# Side-chain requirements of a minibinder against an Alkalibacterium DUF3848 protein

The binder covers a surface made of aromatic and polar helical residues and a neighbouring loop containing two prolines and a phenylalanine. This surface belongs to a DUF3848 domain-containing protein from Alkalibacterium, and the sequence shown may be one domain of it. All structures and binding effects are predicted in silico, not measured.

Target: MIKRLKDKLNSEYTSFKVEMMAKSKEDIFDSSYKISAYEEIKHLLMNELPFTGLDNKKTIDTLLKTENLIKLVYLEFLNNEAPFPSMEDIYPFIDKLADPSMNSKQQ

Starting binder: SSERKREVARELGRILREEEKKSASSAAAVGYLIAQVMRGRVSTPEEAAALIDQHRPRFSPEVRSDLYEIVRKL

Folding the sequences together gives this model.
Amino acid sequence: MIKRLKDKLNSEYTSFKVEMMAKSKEDIFDSSYKISAYEEIKHLLMNELPFTGLDNKKTIDTLLKTENLIKLVYLEFLNNEAPFPSMEDIYPFIDKLADPSMNSKQQ
Amino acid sequence: SSERKREVARELGRILREEEKKSASSAAAVGYLIAQVMRGRVSTPEEAAALIDQHRPRFSPEVRSDLYEIVRKL
């Protein structure tokens, strides 16, 4: 389960990097924060999620089924105006994705 | 250490959020500094200060001073 999630995350990040490499050098410079944030979100989901208790089968199945997972987490992270991704910043969103009943409860 | 660089990145990220509201050029350079720290291309206060100096025209004196203080924690 967790190995499949790691493979998915690596594939998503590779696709993102291909997209970034199509930009001019100045545009890549201007995207430096986004690139770093994506890489950190990948790291958090691959390496820190198991230590949170969110690595259960239901959560991992949901994450595997979520298209563009890194992008989705990044966009949610941006809405919070957090300074740089941490597990604390993304945990509530991952928890919410895994529990559909949370969608009927206002955040 | 890995924990220390992430803490510095978070502090730099707060500056980035403020600069996004004031100067795209300044924000981009702060973002680049964060990226270089997280990649390990910049790992000491001295290396970080040199990078800040390389981009000196992008920063106000106040922002530059804050950046120096934050990167001393590397």
């Amino acid at each position: 389960m967790i190995k499949r999630l790691k493979d998915k995350l690596n594939s998503e990040y590779t696709s993102f990097k291909v997209e970034m490499m199509a930009k001019s050098k100045e545009d890549i410079f201007d995207s430096s924060y986004k690139i770093s944030a994506y890489e950190e979100i990948k790291h958090l989901l691959m390496n820190e999620l198991p230590f949170t208790g969110l690595d259960n089968k239901k959560t991992i199945d949901t994450l595997l089924k979520t298209e563009n997972l890194i992008k989705l987490v990044y966009l949610e992270f941006l809405n919070n105006e957090a300074p740089f991704p941490s597990m604390e910043d993304i945990y509530p969103f991952i928890d919410k994705l895994a529990d559909p009943s949370m969608n009927s409860k206002q955040q | 250490s890995s924990e220390r660089k992430r803490e510095v990145a978070r502090e730099l990220g707060r500056i980035l959020r403020e600069e996004e509201k004031k100067s795209a050029s300044s924000a981009a350079a702060v973002g680049y500094l964060i990226a270089q720290v997280m990649r390990g291309r910049v790992s000491t206060p001295e290396e970080a200060a040199a990078l800040i100096d390389q981009h000196r025209p992008r920063f106000s004196p106040e922002v530059r001073s804050d950046l120096y203080e934050i990167v001393r924690k590397l």

The binder has 74 residues and meets the target mainly through its first two helices. Every replacement is made in the binder, and each mutant is built on and compared with the reference, the best design up to that point.

## 1. Positions 16, 28 and 35

The first mutant has phenylalanine in place of Leu16 in helix 1, with serine in place of Ala28 and histidine in place of Ala35 in helix 2. The original residues rest against target Tyr33, Phe29 and Ser32, respectively. The mutant is predicted to behave as a severely compromised binder. No reliable complex emerges, and this comparison alone cannot single out a cause.

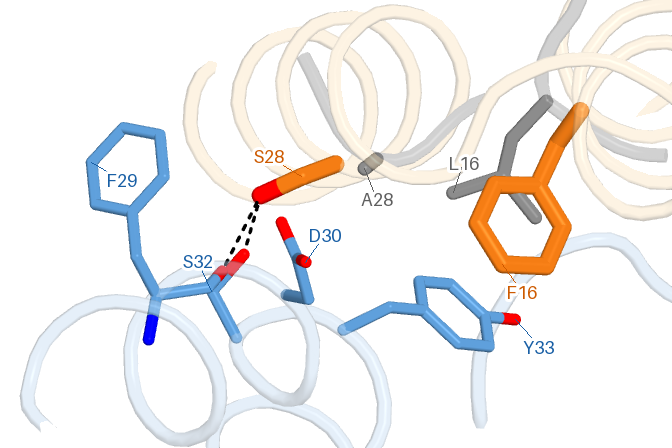
Ser28 and Phe16 near target Phe29, Asp30, Ser32 and Tyr33, with old side chains gray, new ones orange and target residues blue. Here and below, any dashes link polar atoms that lie close in one sampled model; the discussion ignores those that don't recur across predictions.

## 2. Positions 11, 14 and 73

Alanine stands in place of Glu11, lysine in place of Arg14 and arginine in place of Lys73. Only Arg14 has a steady contact, with target Pro83. The predicted interaction is strengthened, and all three replacements enter the reference. Lys14 still lies against Pro83 and the other two remain off the interface, so the contacts leave the gain unexplained.

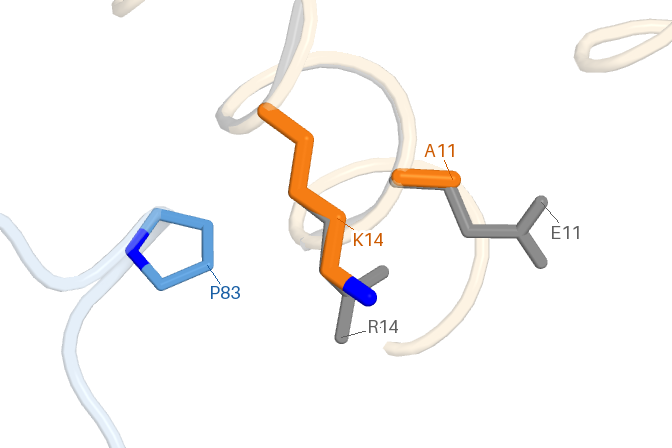
The Lys14 and Ala11 replacements, with target Pro83.

## 3. Positions 6 and 17

Helix 1 receives asparagine in place of Arg6 and isoleucine in place of Arg17. Arg6 forms a salt bridge with target Glu40, while Arg17 hydrogen-bonds to target Tyr33 and the Ala82 backbone. What follows for predicted binding is severe impairment, and the binder's placement becomes uncertain. Removing both sets of polar contacts may be responsible, in unknown shares.

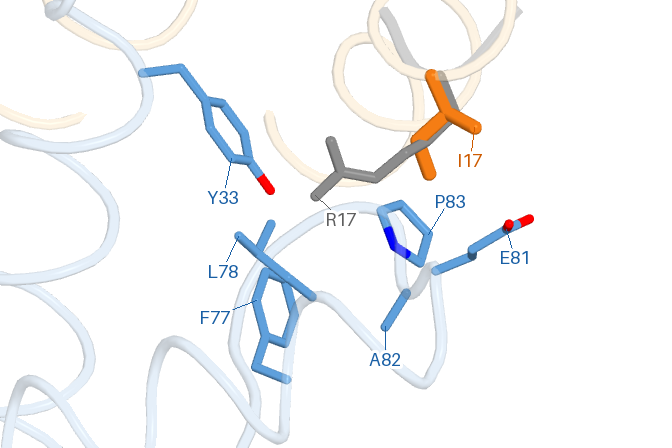
Isoleucine in place of Arg17, with target Tyr33, Leu78 and Ala82.

## 4. Position 35

Histidine in place of Ala35, which sits against target Ser32, is now tested alone. With it, the binder is expected to fall far short of the reference, and no dependable binding mode is found. An imidazole ring probably cannot fit where a methyl group meets the target helix. This replacement could by itself account for the first mutant's result.

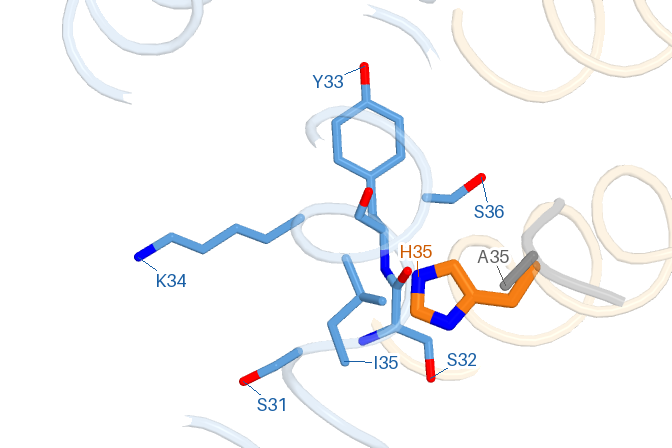
Histidine in place of Ala35, with target residues Ser31 to Ser36.

## 5. Positions 32 and 55

This mutant has glutamate in place of Tyr32 and aspartate in place of His55, in helix 3. Both original rings touch target Phe29, and Tyr32 also reaches target Ser32. It behaves in the prediction as a badly compromised binder, with no settled position on the target. Carboxylates are plausibly poor partners for a phenyl ring, especially with target Asp30 adjacent.

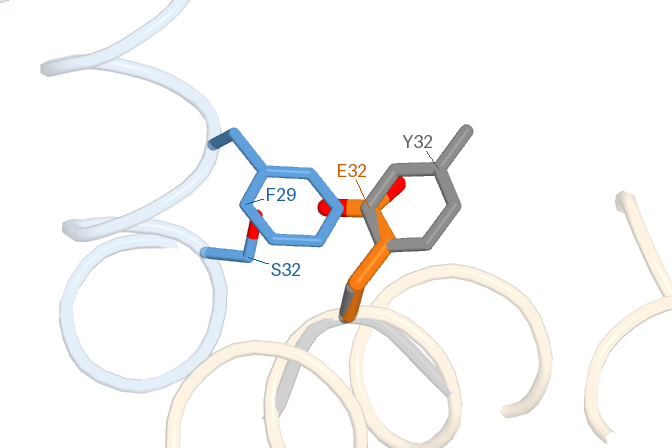
Glutamate in place of Tyr32, with target Phe29 and Ser32.

## 6. Positions 14, 21 and 55

Glutamate is introduced in place of Lys14, arginine in place of Lys21 and methionine in place of His55. Lys14 touches target Pro83, His55 touches target Phe29, and Lys21 has no regular partner. The modelled interaction is greatly weakened, leaving no trustworthy structure. Either the charge reversal near the target's acidic loop or the loss of the histidine ring could be the cause.

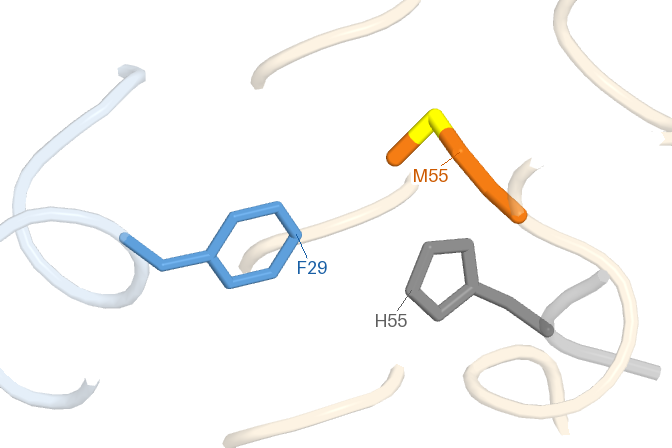
Methionine in place of His55, with target Phe29.

## 7. Positions 9 and 13

Helix 1 takes isoleucine in place of Ala9, which meets target Phe84, and serine in place of Gly13, which grazes target Pro83. The predicted consequence is a large impairment, and the complex cannot be modelled with confidence. Both replacements add bulk where the helix passes close to the loop, which suggests crowding.

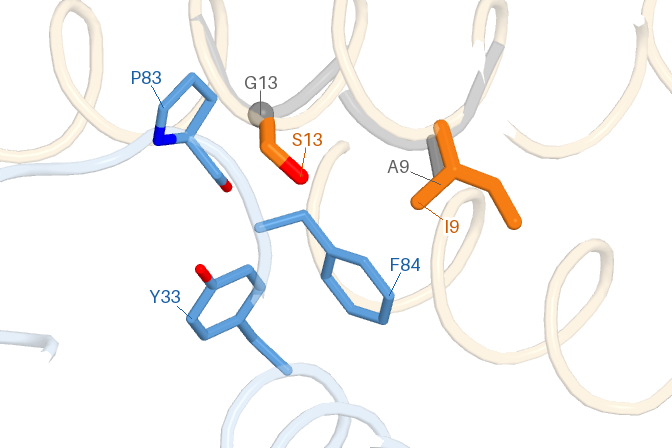
The Ile9 and Ser13 replacements, with target Tyr33, Pro83 and Phe84.

## 8. Position 28

Serine in place of Ala28, a neighbour of target Phe29, is the only change. With it, the binder is predicted to outbind the reference by a wide margin, and Ser28 is carried forward. The serine keeps the Phe29 contact and adds a hydrogen bond to target Asp30. Its hydroxyl apparently supplies a partner for the acid at little cost in space, a benefit hidden in the first mutant.

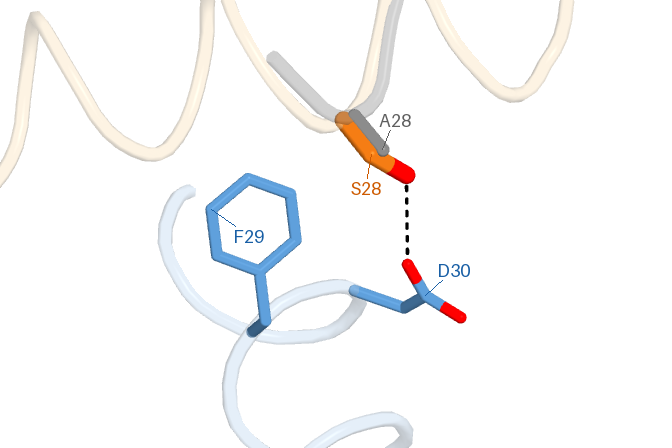
Serine in place of Ala28, with target Phe29 and Asp30.

## 9. Positions 16 and 32

Valine appears in place of both Leu16, which lies on target Tyr33, and Tyr32, which covers target Phe29 and Ser32. The mutant is computed to be a much poorer binder, without a credible docking arrangement. Valine is shorter than either residue and less suited to helices, so one or both aromatic contacts may be lost.

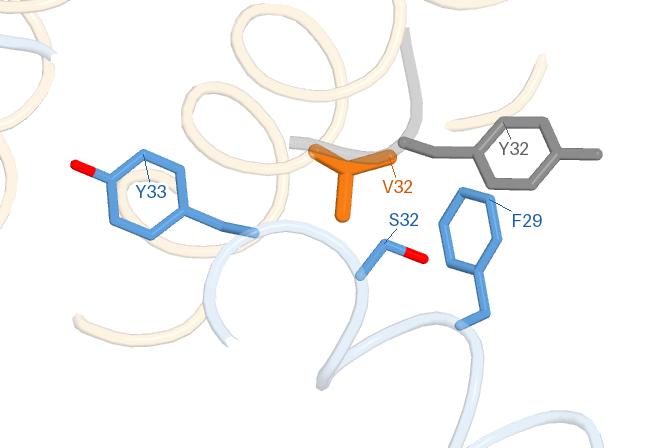
Valine in place of Tyr32, with target Phe29, Ser32 and Tyr33.

## 10. Position 17

Lysine stands in place of Arg17, which hydrogen-bonds to target Tyr33 and the Ala82 backbone. The predicted interaction is weakened. Lys17 makes neither bond and rests on target Pro83 instead. In this reference, positive charge alone seems not to substitute for the contacts of the guanidinium group.

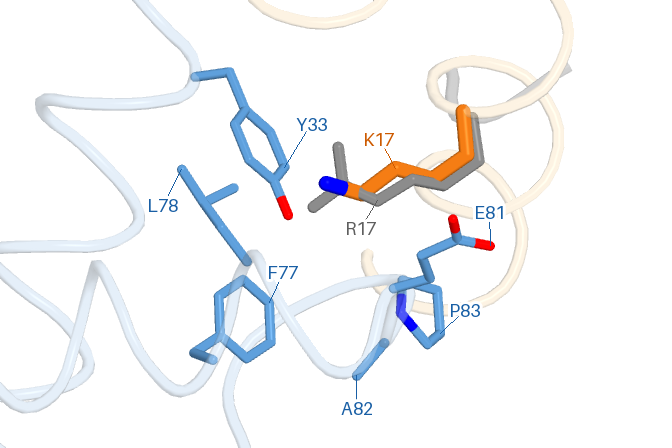
Lysine in place of Arg17, with target Tyr33, Ala82 and Pro83.

## 11. Positions 14, 17 and 28

The binder receives arginine in place of Lys14, leucine in place of Arg17 and alanine in place of Ser28. The outgoing residues engage, in order, target Pro83, Tyr33 with Ala82, and Phe29 with Asp30. What follows is a large predicted impairment. Arg14 and Leu17 both touch Pro83 and Ala28 retains Phe29, but the hydrogen bonds from positions 17 and 28 disappear. Given the eighth mutant, losing the Asp30 bond probably contributes substantially.

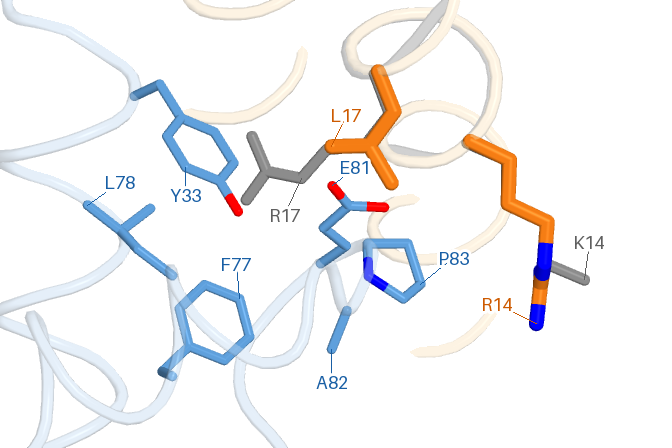
The Leu17 and Arg14 replacements, with target Tyr33, Ala82 and Pro83.

## 12. Positions 16 and 39

This mutant has phenylalanine in place of Leu16, against target Tyr33, and serine in place of Arg39, which only brushes target Ile35. With this pair, the binder is expected to outbind the reference, and both are retained. Phe16 stays on Tyr33, while Ser39 has no lasting contact. Binder Arg17 leaves Tyr33 and gains a hydrogen bond to the target's Leu78 backbone. Ring-to-ring packing and this shift may both help, although neither replacement is isolated.

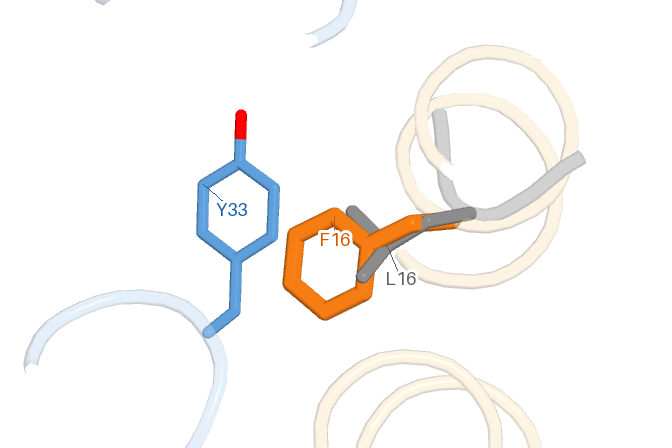
Phenylalanine in place of Leu16, with target Tyr33.

## 13. Positions 14, 16 and 17

Arginine is set in place of Lys14, leucine in place of Phe16 and glycine in place of Arg17. These positions engage target Pro83, Tyr33 and the backbone of Leu78 and Ala82, respectively. The mutant is modelled as a severely compromised binder whose orientation is unresolved. Glycine removes the whole side chain and may loosen helix 1, perhaps compounding the loss of the Phe16 ring.

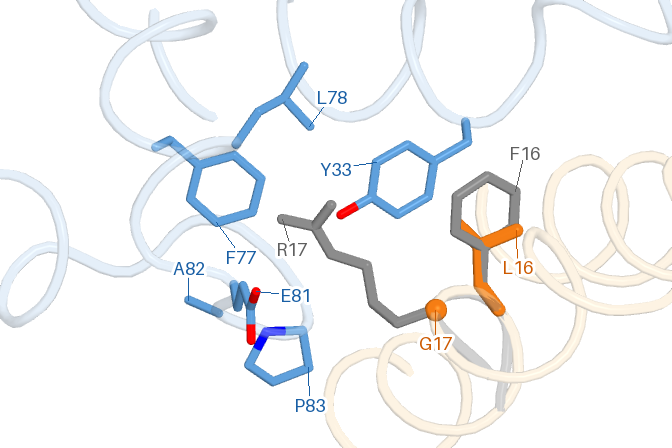
The Gly17 and Leu16 replacements, with target Tyr33, Leu78 and Ala82.

## 14. Position 14

Arginine in place of Lys14, which touches target Pro83, is examined alone. The predicted interaction is essentially preserved, and the reference keeps lysine. Arg14 makes the same contact, presumably because either long side chain can lie along the proline. This replacement is therefore an unlikely cause of the losses in mutants 11 and 13.

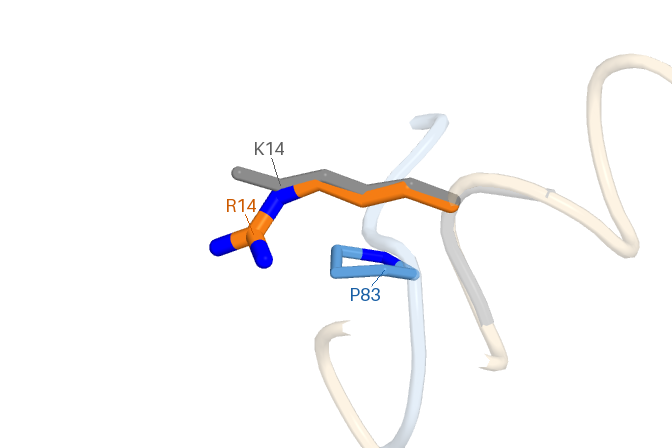
Arginine in place of Lys14, with target Pro83.

## 15. Positions 17 and 32

Phenylalanine stands in place of both Arg17, bonded to the target backbone at Leu78 and Ala82, and Tyr32, on target Phe29 and Ser32. No clear net effect on binding is predicted, and the reference stands. Phe17 lies against target Tyr33, Leu78 and Pro83, so nonpolar packing may offset the lost bonds. Phe32 keeps the tyrosine's partners, although binder Ala35 loses touch with target Ser32.

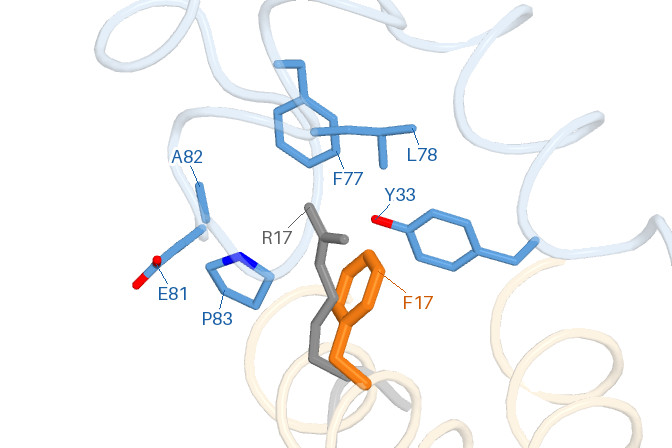
Phenylalanine in place of Arg17, with target Tyr33, Leu78 and Pro83.

## 16. Position 17

Asparagine is introduced in place of Arg17, which touches target Leu78 and Glu81 besides making its two backbone bonds. With it, the binder is expected to track the reference closely, and arginine is kept. Asn17 retains only the bond to target Ala82. In this reference, neither arginine's charge nor its full reach appears necessary.

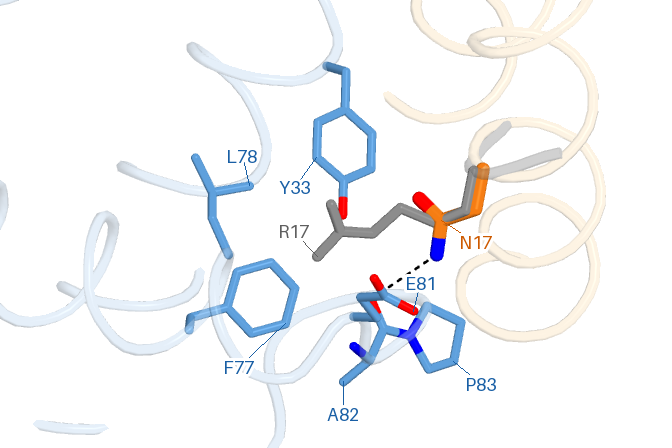
Asparagine in place of Arg17, with target Leu78, Glu81 and Ala82.

## 17. Positions 28, 32 and 58

The mutant has aspartate in place of Ser28, phenylalanine in place of Tyr32 and lysine in place of Arg58, in helix 3. All three original residues touch target Phe29, and Ser28 also bonds to target Asp30. It is predicted to be a far weaker binder, and no convincing complex is obtained. Repulsion between Asp28 and the target's Asp30 is a likely cause, since Phe32 is tolerated in mutant 15, but Lys58 may contribute.

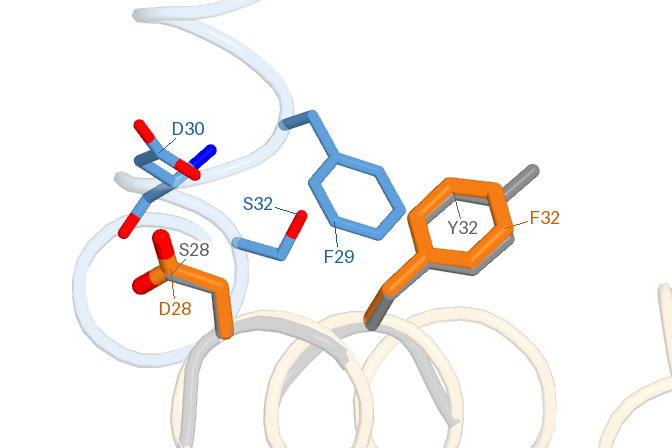
The Asp28 and Phe32 replacements, with target Phe29, Asp30 and Ser32.

## 18. Positions 5, 17 and 32

Arginine stands in place of Lys5, leucine in place of Arg17 and phenylalanine in place of Tyr32. Lys5 is off the interface, Arg17 bonds to the target backbone, and Tyr32 covers target Phe29 and Ser32. The computed interaction is roughly preserved, so the reference is unchanged. Arg5 finds no partner, Leu17 rests on target Pro83 and Phe32 keeps both contacts. Position 17 again seems permissive here, and the tyrosine hydroxyl dispensable.

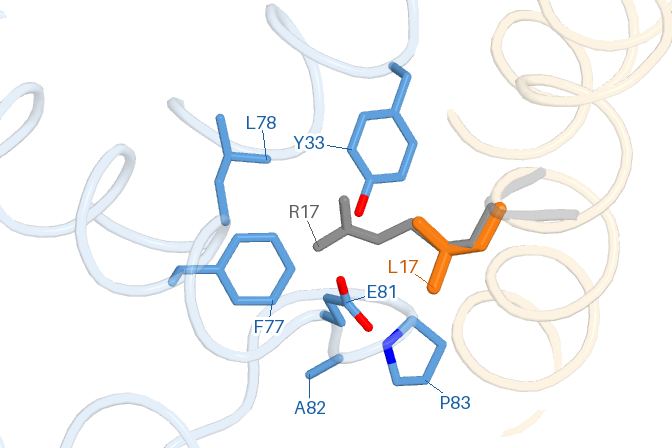
Leucine in place of Arg17, with target Leu78, Ala82 and Pro83.

## The resulting design

The best design overall is mutant 12, which carries Ala11, Lys14, Phe16, Ser28, Ser39 and Arg73. Its interface is modelled with confidence, and it is predicted to bind far better than the starting design.

Final binder: SSERKREVARALGKIFREEEKKSASSASAVGYLIAQVMSGRVSTPEEAAALIDQHRPRFSPEVRSDLYEIVRRL

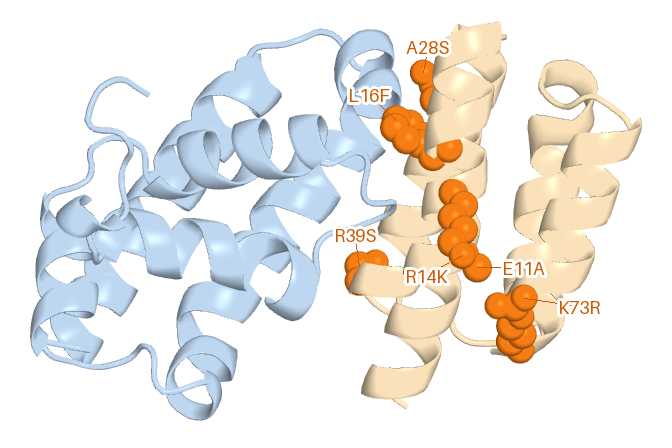
The final complex, with the target pale blue, the binder pale orange and side chains that differ from the start as orange spheres.

## What the predictions favor

The clearest preference is for a small hydrogen-bond donor, serine, at binder position 28, facing target Asp30. The predictions also favor covering the target's aromatic residues. Target Phe29 is met by tyrosine or phenylalanine at binder position 32, together with His55 and Arg58. Target Tyr33 is met by binder Phe16 and Ile34, and target Phe84 by binder Ala9, Ile34 and Met38.

Along helix 1, the final model pairs Arg6 with target Glu40 and Arg10 with target Asp89, though neither arginine is tested alone. Position 14 accepts lysine or arginine. Position 17 accepts arginine, asparagine and, alongside Phe32, phenylalanine or leucine in the final background, whereas lysine is unfavorable in an earlier one.

Bulk at binder position 35 is best avoided, as histidine alone shows. Evidence from combined replacements also argues against enlarging positions 9 and 13, shortening 16 and 32, putting glycine at 17, and placing acidic side chains at 14, 28, 32 or 55.